Nanobody mutants against an HPt domain-containing protein

The target was an HPt domain-containing protein from Eubacteriales.

Target sequence: MQRTDRAAFGISDFYEAVGGDLDEVIDRLEDLDMVKENLLDFSEDTAYAELTENLRKNDSKDAFRAAHTLKGICYTFGIGRLGDSAAAICEELRRGAFPTGEMTERLTKEYDLVIRAIGRLRDGR

Starting nanobody, numbered sequentially along the chain: QVQLVESGGGSVQAGGSLRLSCAASGTIDDIQYLGWFRQAPGKEREGVAALLIFLGRTYYADSVKGRFTVSLDNAKNTVYLQMNSLKPEDTALYYCAAVPLDPGSGGRYSVYKYWGQGTQVTVSA

Folding the sequences together gives this model.
């Protein structure tokens, strides 16, 4: 008999976990398999790592570019909470300021949430 | 605010090729999605192709897959639709449309907010 885990963790569960909007994404892309494929690839994207590294280096230009990219990827796939945290950092950098510790802590928290949810999506549980 | 201007439409015999252009005002980095749509007389407007700006990925309707190609010239803020192996069924008014990265006051993230005027493509048997 096949091992029966608790309720399987699907793409709807992913969006609930990260506070996103699956219906909005489906309306634009119309292909759930394509959405899932791109979400699974999200952990391989370098925008978050580049953002945090360039903030640490006080490189506002490259930090802005990375924040803008992360924001764009997140909004493309309906990951609005992480996208909003990246957008806030993007706006501070556009003003010539660096993000506060609170803003970077929120970014890390939301990113970790998304990455854990992607892990669950990949494993199905 | 984004303004879109299509060009490149025209008449061609079946089997021919055309390249449509969609020039965007400002920077292409302010666009989350760019879509190509078409509407033939007596038919509903339909999506033809899409470009996810921040991921560089393209998607195509089944009816055009393998024949149409979307590309981006970032320096010129222009997206192209290369249409090969054209068929009479491809005759339509073609539009480009954009979902902005930031929808602004009153806008929605999921909606193609900006539309071009359209460019006519006519394919004769």
């Amino acid at each position: 008999m096949q091992r029966t885990d608790r309720a399987a963790f699907g793409i709807s569960d992913f969006y609930e976990a990260v506070g996103g909007d699956l219906d909005e994404v489906i309306d634009r892309l119309e292909d759930l398999d394509m959405v899932k494929e791109n979400l699974l690839d999200f952990s391989e994207d370098t925008a978050y790592a580049e953002l945090t590294e360039n903030l640490r280096k006080n490189d506002s230009k490259d930090a802005f570019r990375a924040a803008h990219t992360l924001k764009g990827i997140c909004y493309t796939f309906g990951i609005g909470r992480l996208g909003d945290s990246a957008a806030a950092i993007c706006e501070e950098l556009r003003r010539g300021a660096f993000p506060t510790g609170e803003m970077t802590e929120r970014l890390t928290k939301e990113y970790d949430l998304v990455i854990r949810a992607i892990g669950r999506l990949r494993d199905g549980r | 605010q984004v303004q879109l201007v299509e060009s490149g439409g025209g008449s061609v015999q079946a089997g021919g090729s055309l390249r449509l252009s969609c020039a965007a005002s400002g920077t292409i980095d302010d666009i989350q999605y760019l879509g190509w749509f078409r509407q033939a007389p007596g038919k509903e407007r339909e999506g033809v192709a899409a470009l996810l700006i921040f991921l560089g990925r393209t998607y195509y309707a089944d009816s055009v897959k393998g024949r149409f190609t979307v590309s981006l010239d970032n320096a010129k803020n222009t997206v192209y639709l290369q249409m090969n192996s054209l068929k009479p069924e491809d005759t339509a008014l073609y539009y480009c449309a954009a979902v902005p990265l930031d929808p602004g006051s009153g806008g929605r993230y999921s909606v193609y907010k900006y539309w071009g005027q359209g460019t006519q493509v006519t394919v004769s048997a």

All structures and binding effects described here came from computation, not measurement.

Incorporating D102R and V111A in CDR3 was predicted to reduce affinity. The binder's Asp102 had formed a salt bridge with target Lys71, while its Val111 had no stable contact. The mutant could not be placed reliably. Putting a positive charge beside the lysine may have hurt in this setting, but the two changes were not separated. The starting design remained the incumbent.

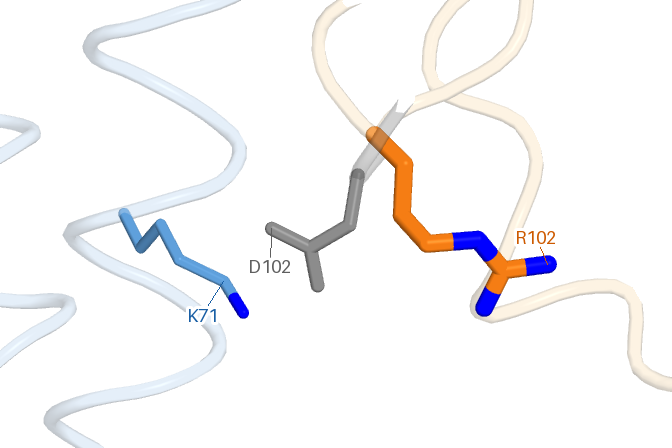
D102R beside target Lys71, with the old side chain in gray, the new one in orange and target residues in blue. Throughout, dashed lines are the polar contacts of just the one model drawn; a bond that most other predictions lack is treated as absent in the text.

The binder bearing Y33I, R57T and L101F was predicted to engage the target far less tightly than the incumbent. Its Tyr33 (CDR1) had rested against target Arg28, Leu29 and Thr76, and its Leu101 (CDR3) against target Lys71. Binder Arg57 (CDR2) had hydrogen-bonded to target Asn38 and paired with target Asp41. No dependable pose emerged. Threonine is short and uncharged, so losing that salt bridge was one plausible cost.

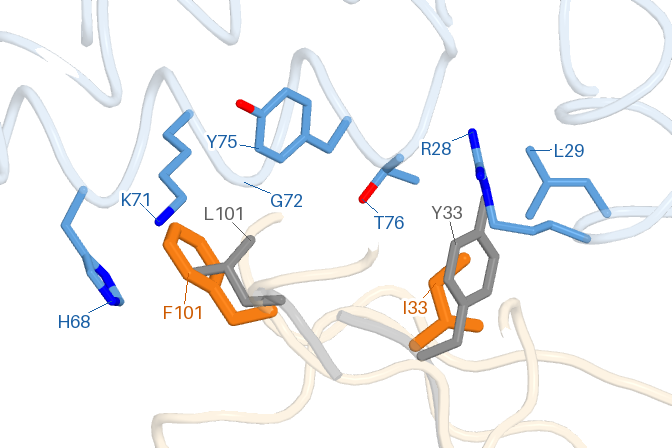
L101F and Y33I with target Arg28, Leu29, His68, Lys71, Tyr75 and Thr76.

Binding was modelled for F54L with S110T, which hurt it badly. The binder's Phe54 (CDR2) had covered a helical patch formed by target His68, Thr69, Gly72 and Ile73, and its Ser110 (CDR3) had touched target Glu24. The mutant's position was uncertain. A glycine leaves room on a helix face for a flat ring, and leucine may have filled that space poorly.

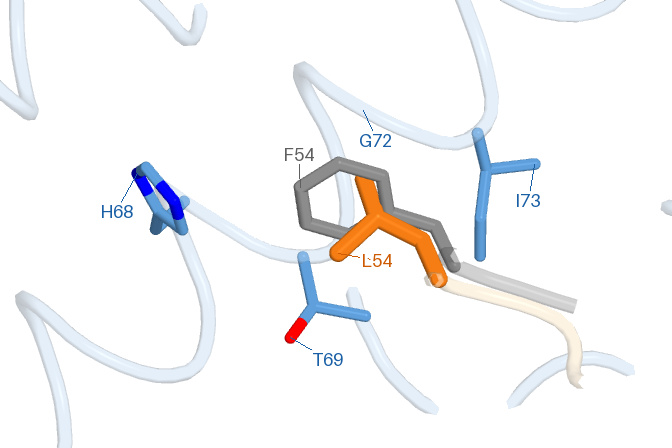
F54L near target His68, Thr69, Gly72 and Ile73, with the mutant laid onto the earlier pose.

D30E, Q32E and Y109F, applied to this binder, yielded a much looser predicted complex. In CDR1, Asp30 had only grazed target His68, while Gln32 had lain against target Tyr75 and hydrogen-bonded to the backbone of target Thr76. Tyr109, in CDR3, had also met that tyrosine. No reliable pose was found. Glutamate lacks glutamine's hydrogen-bond donor and adds a charge, either of which could have disturbed the backbone contact.

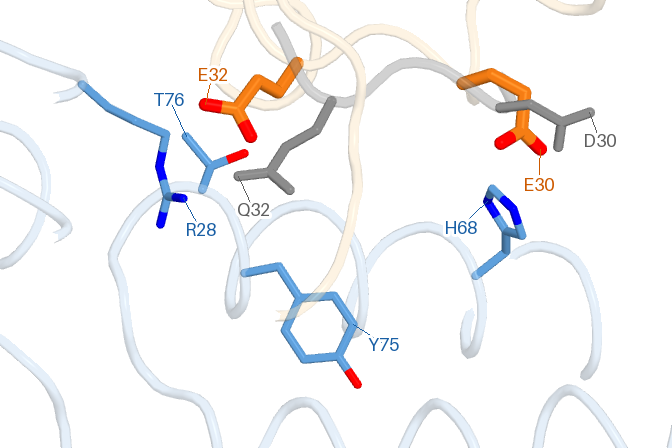
Q32E and D30E with target Arg28, His68, Tyr75 and Thr76.

For the Y33E and R57N mutant, predicted binding was far worse. Binder Tyr33 had provided both nonpolar surface and hydrogen bonds to target Arg28 and the Thr76 backbone. The new contacts could not be modelled with confidence. Glutamate was probably a poor neighbor for target Leu29, and asparagine could not reproduce the salt bridge from binder Arg57 to target Asp41.

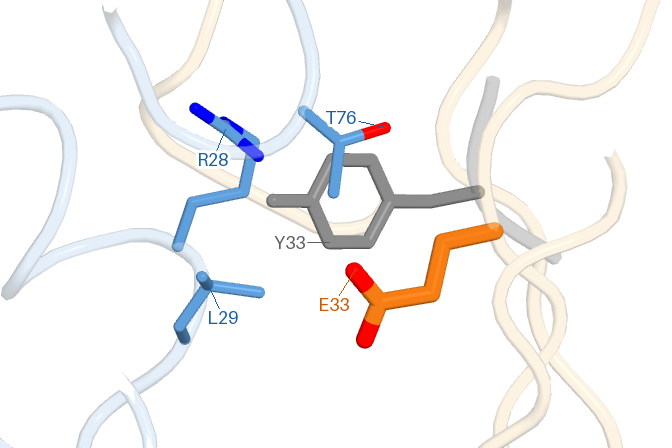
Y33E with target Arg28, Leu29 and Thr76.

Incorporating Q32R, F54L and Y59G was predicted to cut affinity sharply. Binder Tyr59 (CDR2) had leaned on target Met34 and hydrogen-bonded to target Asn38, and glycine has no side chain for either job. The mutant also gave up the Phe54 ring and the Gln32 amide. It had no trustworthy pose, and the loss could not be assigned to any one change.

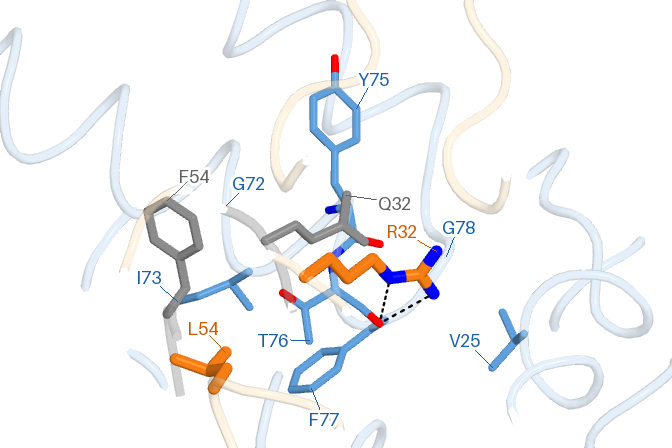
Q32R and F54L with target Val25, Gly72, Ile73, Tyr75, Thr76 and Phe77.

The binder bearing Y33I and P103R was predicted to engage the target far more tightly than the incumbent, and replaced it. Binder Ile33 lost the tyrosine's hydrogen bonds but stayed against target Arg28 and Thr76. In CDR3, Pro103 had made no lasting contact, whereas Arg103 lay along target Tyr75 and Gly80 and formed a salt bridge with target Asp84. Binder Val111 also reached target Arg28. The added CDR3 contacts offered a likely explanation, although neither change was tested alone. Evidently Y33I could be accommodated, despite its earlier appearance in a poor mutant.

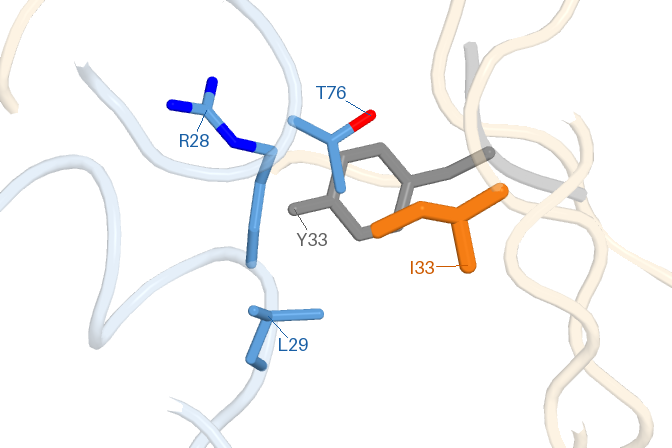
Y33I with target Arg28, Leu29 and Thr76.

Binding was computed for F54M, G104S and Y109R, which together hurt it. Binder Met54 kept target Gly72 but lost target His68 and Thr69, suggesting that a flexible chain covered the patch less well than a ring. In CDR3, Ser104 was as marginal as the glycine had been, and Arg109 found no stable partner. A new salt bridge from binder Arg108 to target Asp27 did not make up the difference.

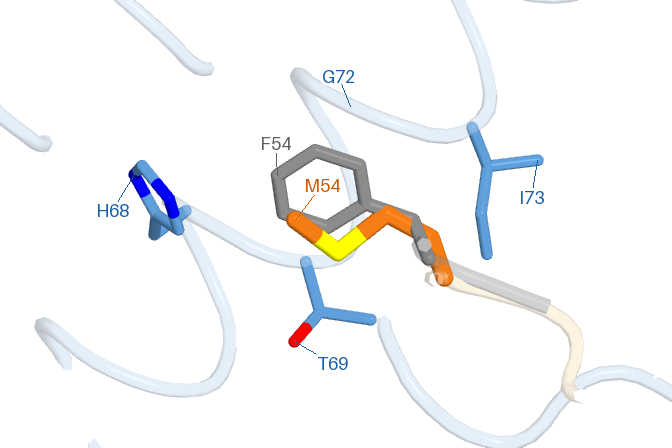
F54M with target His68, Thr69, Gly72 and Ile73.

D29N and F54D, applied to the incumbent, yielded a far looser binder in the prediction. The binder's Asp29 (CDR1) had sat against target His68, next to the patch under its Phe54. The mutant had no well-defined pose. Aspartate is small and costly to strip of water, so it probably could not stand in for the ring.

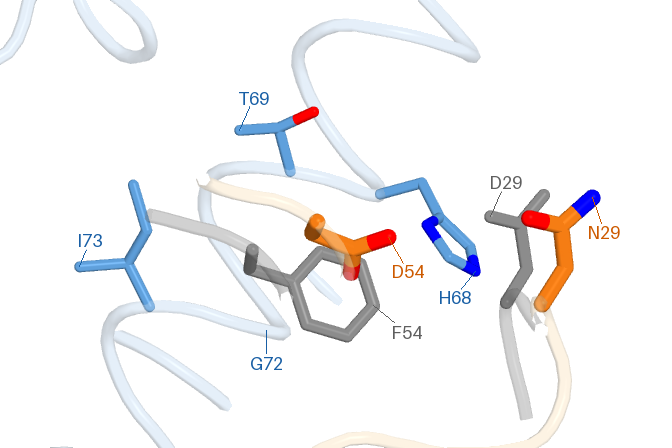
F54D and D29N with target His68, Thr69, Gly72 and Ile73.

For the L101K, G106D and Y109F mutant, the modelled interface bound much worse. Binder Leu101 had nestled among target His68, Lys71 and Tyr75, but Lys101 made only a hydrogen bond to the histidine. Binder Asp106 found no partner. Binder Phe109 gained target Glu24, Tyr75, Gly78 and Gly80, while binder Arg103 lost its packing against target Gly80 and Asp84. New salt bridges appeared elsewhere in CDR3, but they apparently did not offset the lost packing.

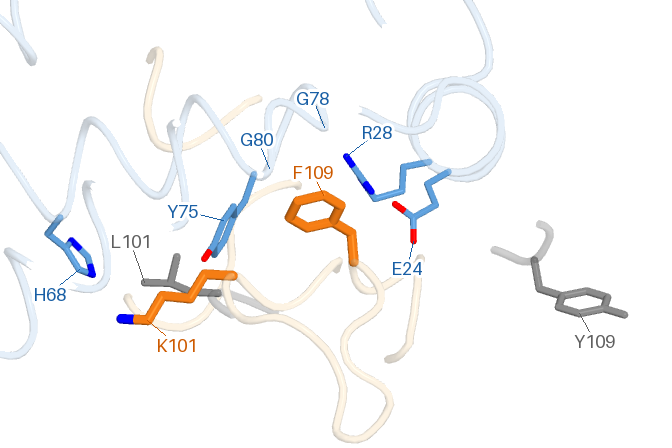
Y109F and L101K with target Glu24, Arg28, His68, Tyr75, Gly78 and Gly80, with the old binder laid onto the new pose.

Incorporating D102R, S105G and K113D in CDR3 was predicted to boost affinity, and this mutant became the incumbent. The pose shifted. Binder Asp102 had by now only brushed target Tyr75, and Arg102 made a backbone hydrogen bond to target Lys71. Binder Gly105 remained peripheral, and position 113 had no steady contact before or after. The binder's Gln32 gained target Tyr75 and its Leu101 gained target Gly72, while its Arg103 moved close to the like-charged target Arg94. The benefit may have come from a reseated loop. Unlike in the first mutant, D102R here had no salt bridge to break.

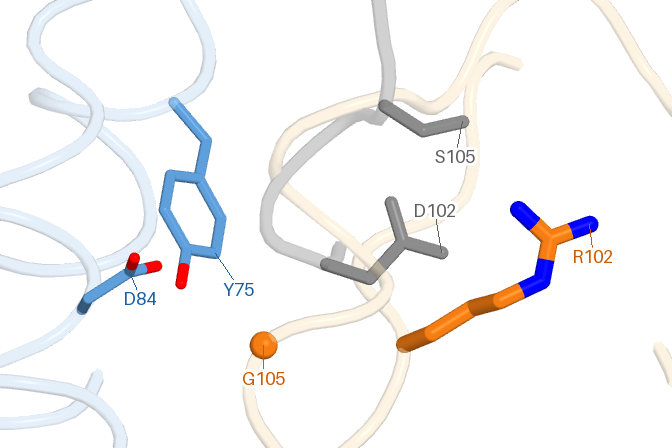
D102R and S105G with target Tyr75 and Asp84, with the old binder laid onto the new pose.

The binder bearing I33Y, R103E and Y112D was predicted to engage the target much less tightly than the incumbent. The pose moved, and the restored Tyr33 made none of the isoleucine's contacts with target Arg28, Leu29 and Thr76. Binder Glu103 might have been expected to pair with target Arg94, but it lay against target Tyr75 instead. Binder Asp112 had no stable contact. The binder's Gln32 also lost target Tyr75 and Thr76, and its Leu52 lost target Phe77, so the damage seemed to extend well beyond the changed sites.

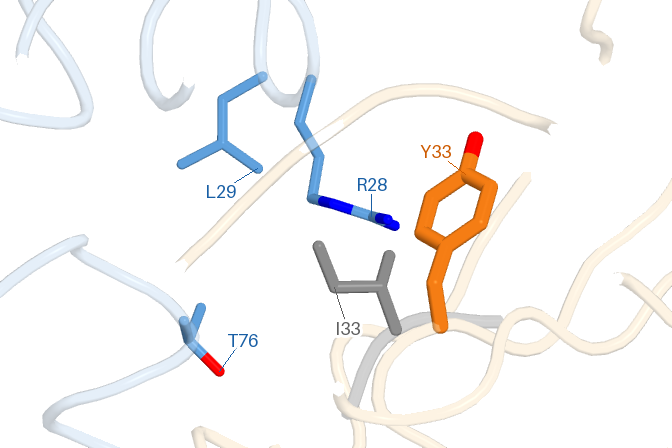
I33Y with target Arg28, Leu29 and Thr76.

Binding was modelled for F54Q with G107L, which weakened it greatly. Binder Gln54 retained only target Gly72 from the ring's patch. In CDR3, Gly107 had skimmed target Tyr75, while Leu107 met target Thr76 and Phe77 and made a backbone hydrogen bond with target Val25. In the shifted pose, CDR1 lost its hydrogen bonds to target His68 and Thr76. The leucine may have won its contacts by displacing CDR1.

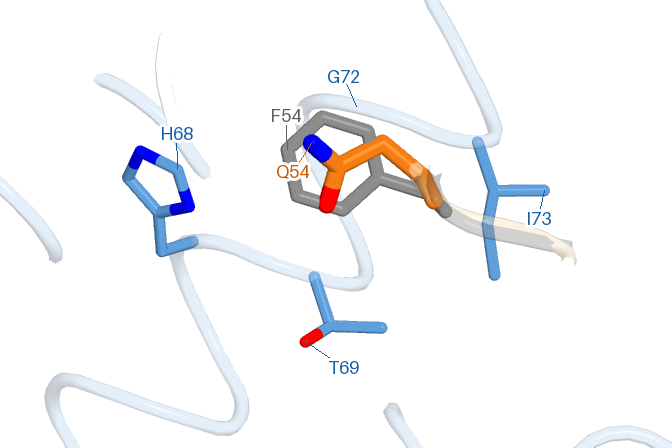
F54Q with target His68, Thr69, Gly72 and Ile73.

D29K and S110R, applied to the incumbent, yielded a looser predicted binder. Binder Lys29 preserved the backbone hydrogen bond to target His68. Binder Arg110 traded the serine's backbone hydrogen bond to target Arg28 for a salt bridge with target Asp27. Meanwhile, the binder's Val99, Leu101 and Gly104 lost target Arg28, His68 and Glu91, respectively. The new ion pair was apparently worth less than these CDR3 contacts.

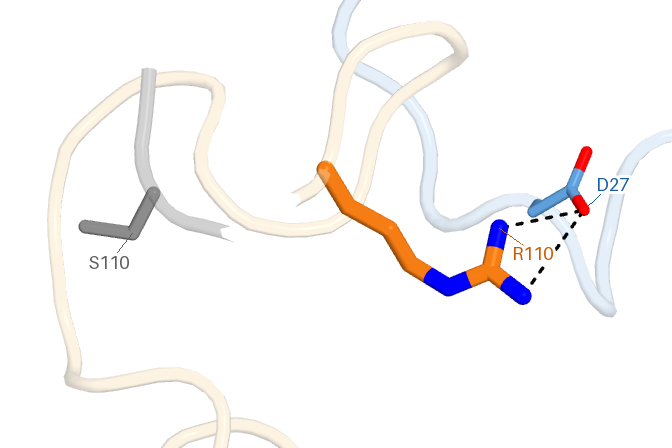
S110R beside target Asp27, with the old binder laid onto the new pose.

For the F54Y and Y59K mutant, computed binding was far worse. Binder Tyr54 hydrogen-bonded to target His68 and touched target Gly72 and Ile73, but lost target Thr69. Binder Lys59 gave up target Met34 and Asn38 and only grazed target Arg28 and Glu30. The pose shifted, and binder Gln32 lost target Tyr75 and Thr76. Keeping a ring at 54 was not enough here, though the missing Tyr59 may have been responsible.

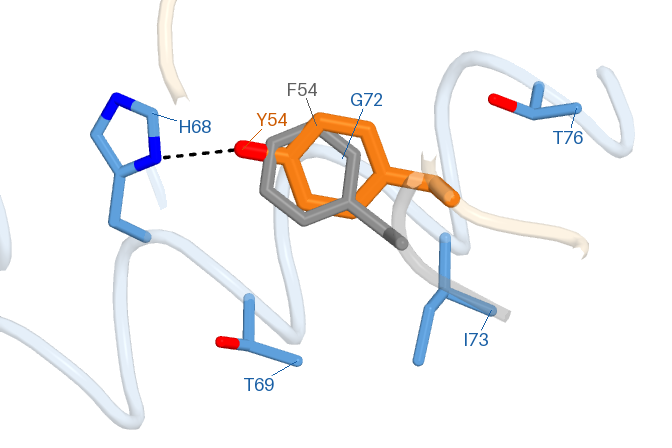
F54Y with target His68, Thr69, Gly72, Ile73 and Thr76.

Incorporating L55V and R108Y was predicted to raise affinity, and the mutant took over as incumbent. In CDR2, Val55 kept the leucine's contacts with target Ile73 and Phe77. In CDR3, Tyr108 gave up the arginine's salt bridge to target Asp84 and hydrogen bond to target Gly19, but stayed against target Tyr75 and Gly80 and gained a backbone hydrogen bond to target Arg28. Binder Phe54 reached target Ile73, and the backbone of binder Gly106 bonded to target Tyr75 and Asp84. A closer fit of both loops may have outweighed the lost charge pair.

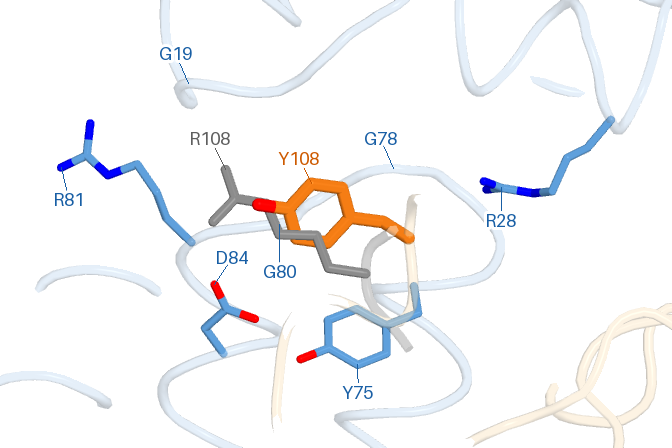
R108Y with target Gly19, Arg28, Tyr75, Gly78, Gly80, Arg81 and Asp84.

That mutant was the best overall. It carried Y33I, L55V, D102R, P103R, S105G, R108Y and K113D, had a confidently modelled interface, and was predicted to bind far better than the starting design.

Final sequence: QVQLVESGGGSVQAGGSLRLSCAASGTIDDIQILGWFRQAPGKEREGVAALLIFVGRTYYADSVKGRFTVSLDNAKNTVYLQMNSLKPEDTALYYCAAVPLRRGGGGYYSVYDYWGQGTQVTVSA

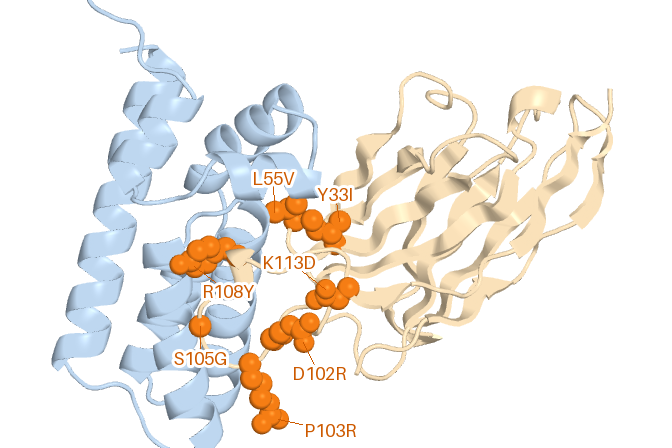
The whole final complex, with the target in pale blue, the binder in pale orange and the side chains that differ from the start as orange spheres.

The predictions favored nonpolar cover for the target helix running from His68 to Phe77, although changes always came in groups and single-position preferences remained inferences. The binder supplied Phe54 over target Gly72, aliphatic residues at 52 and 55 against target Phe77, Ile33 against target Leu29 and Thr76, and Leu101 between target His68 and Tyr75. Polar anchors came from binder Gln32 at the target Thr76 backbone, Arg57 at target Asn38 and Asp41, and Tyr59 at target Glu37 and Asn38. In CDR3, the favored design had arginines at 102 and 103, Tyr108 against target Tyr75 and Gly80, and glycines at 104 and 106 whose backbones bonded to the target.

The predictions argued against replacing binder Gln32, Phe54, Arg57, Tyr59 or Leu101, since every mutant that did so fared worse. Mutants with larger residues at the binder's Gly104, Gly106 or Gly107 also lost ground, and new salt bridges did not pay when existing packing was lost with them.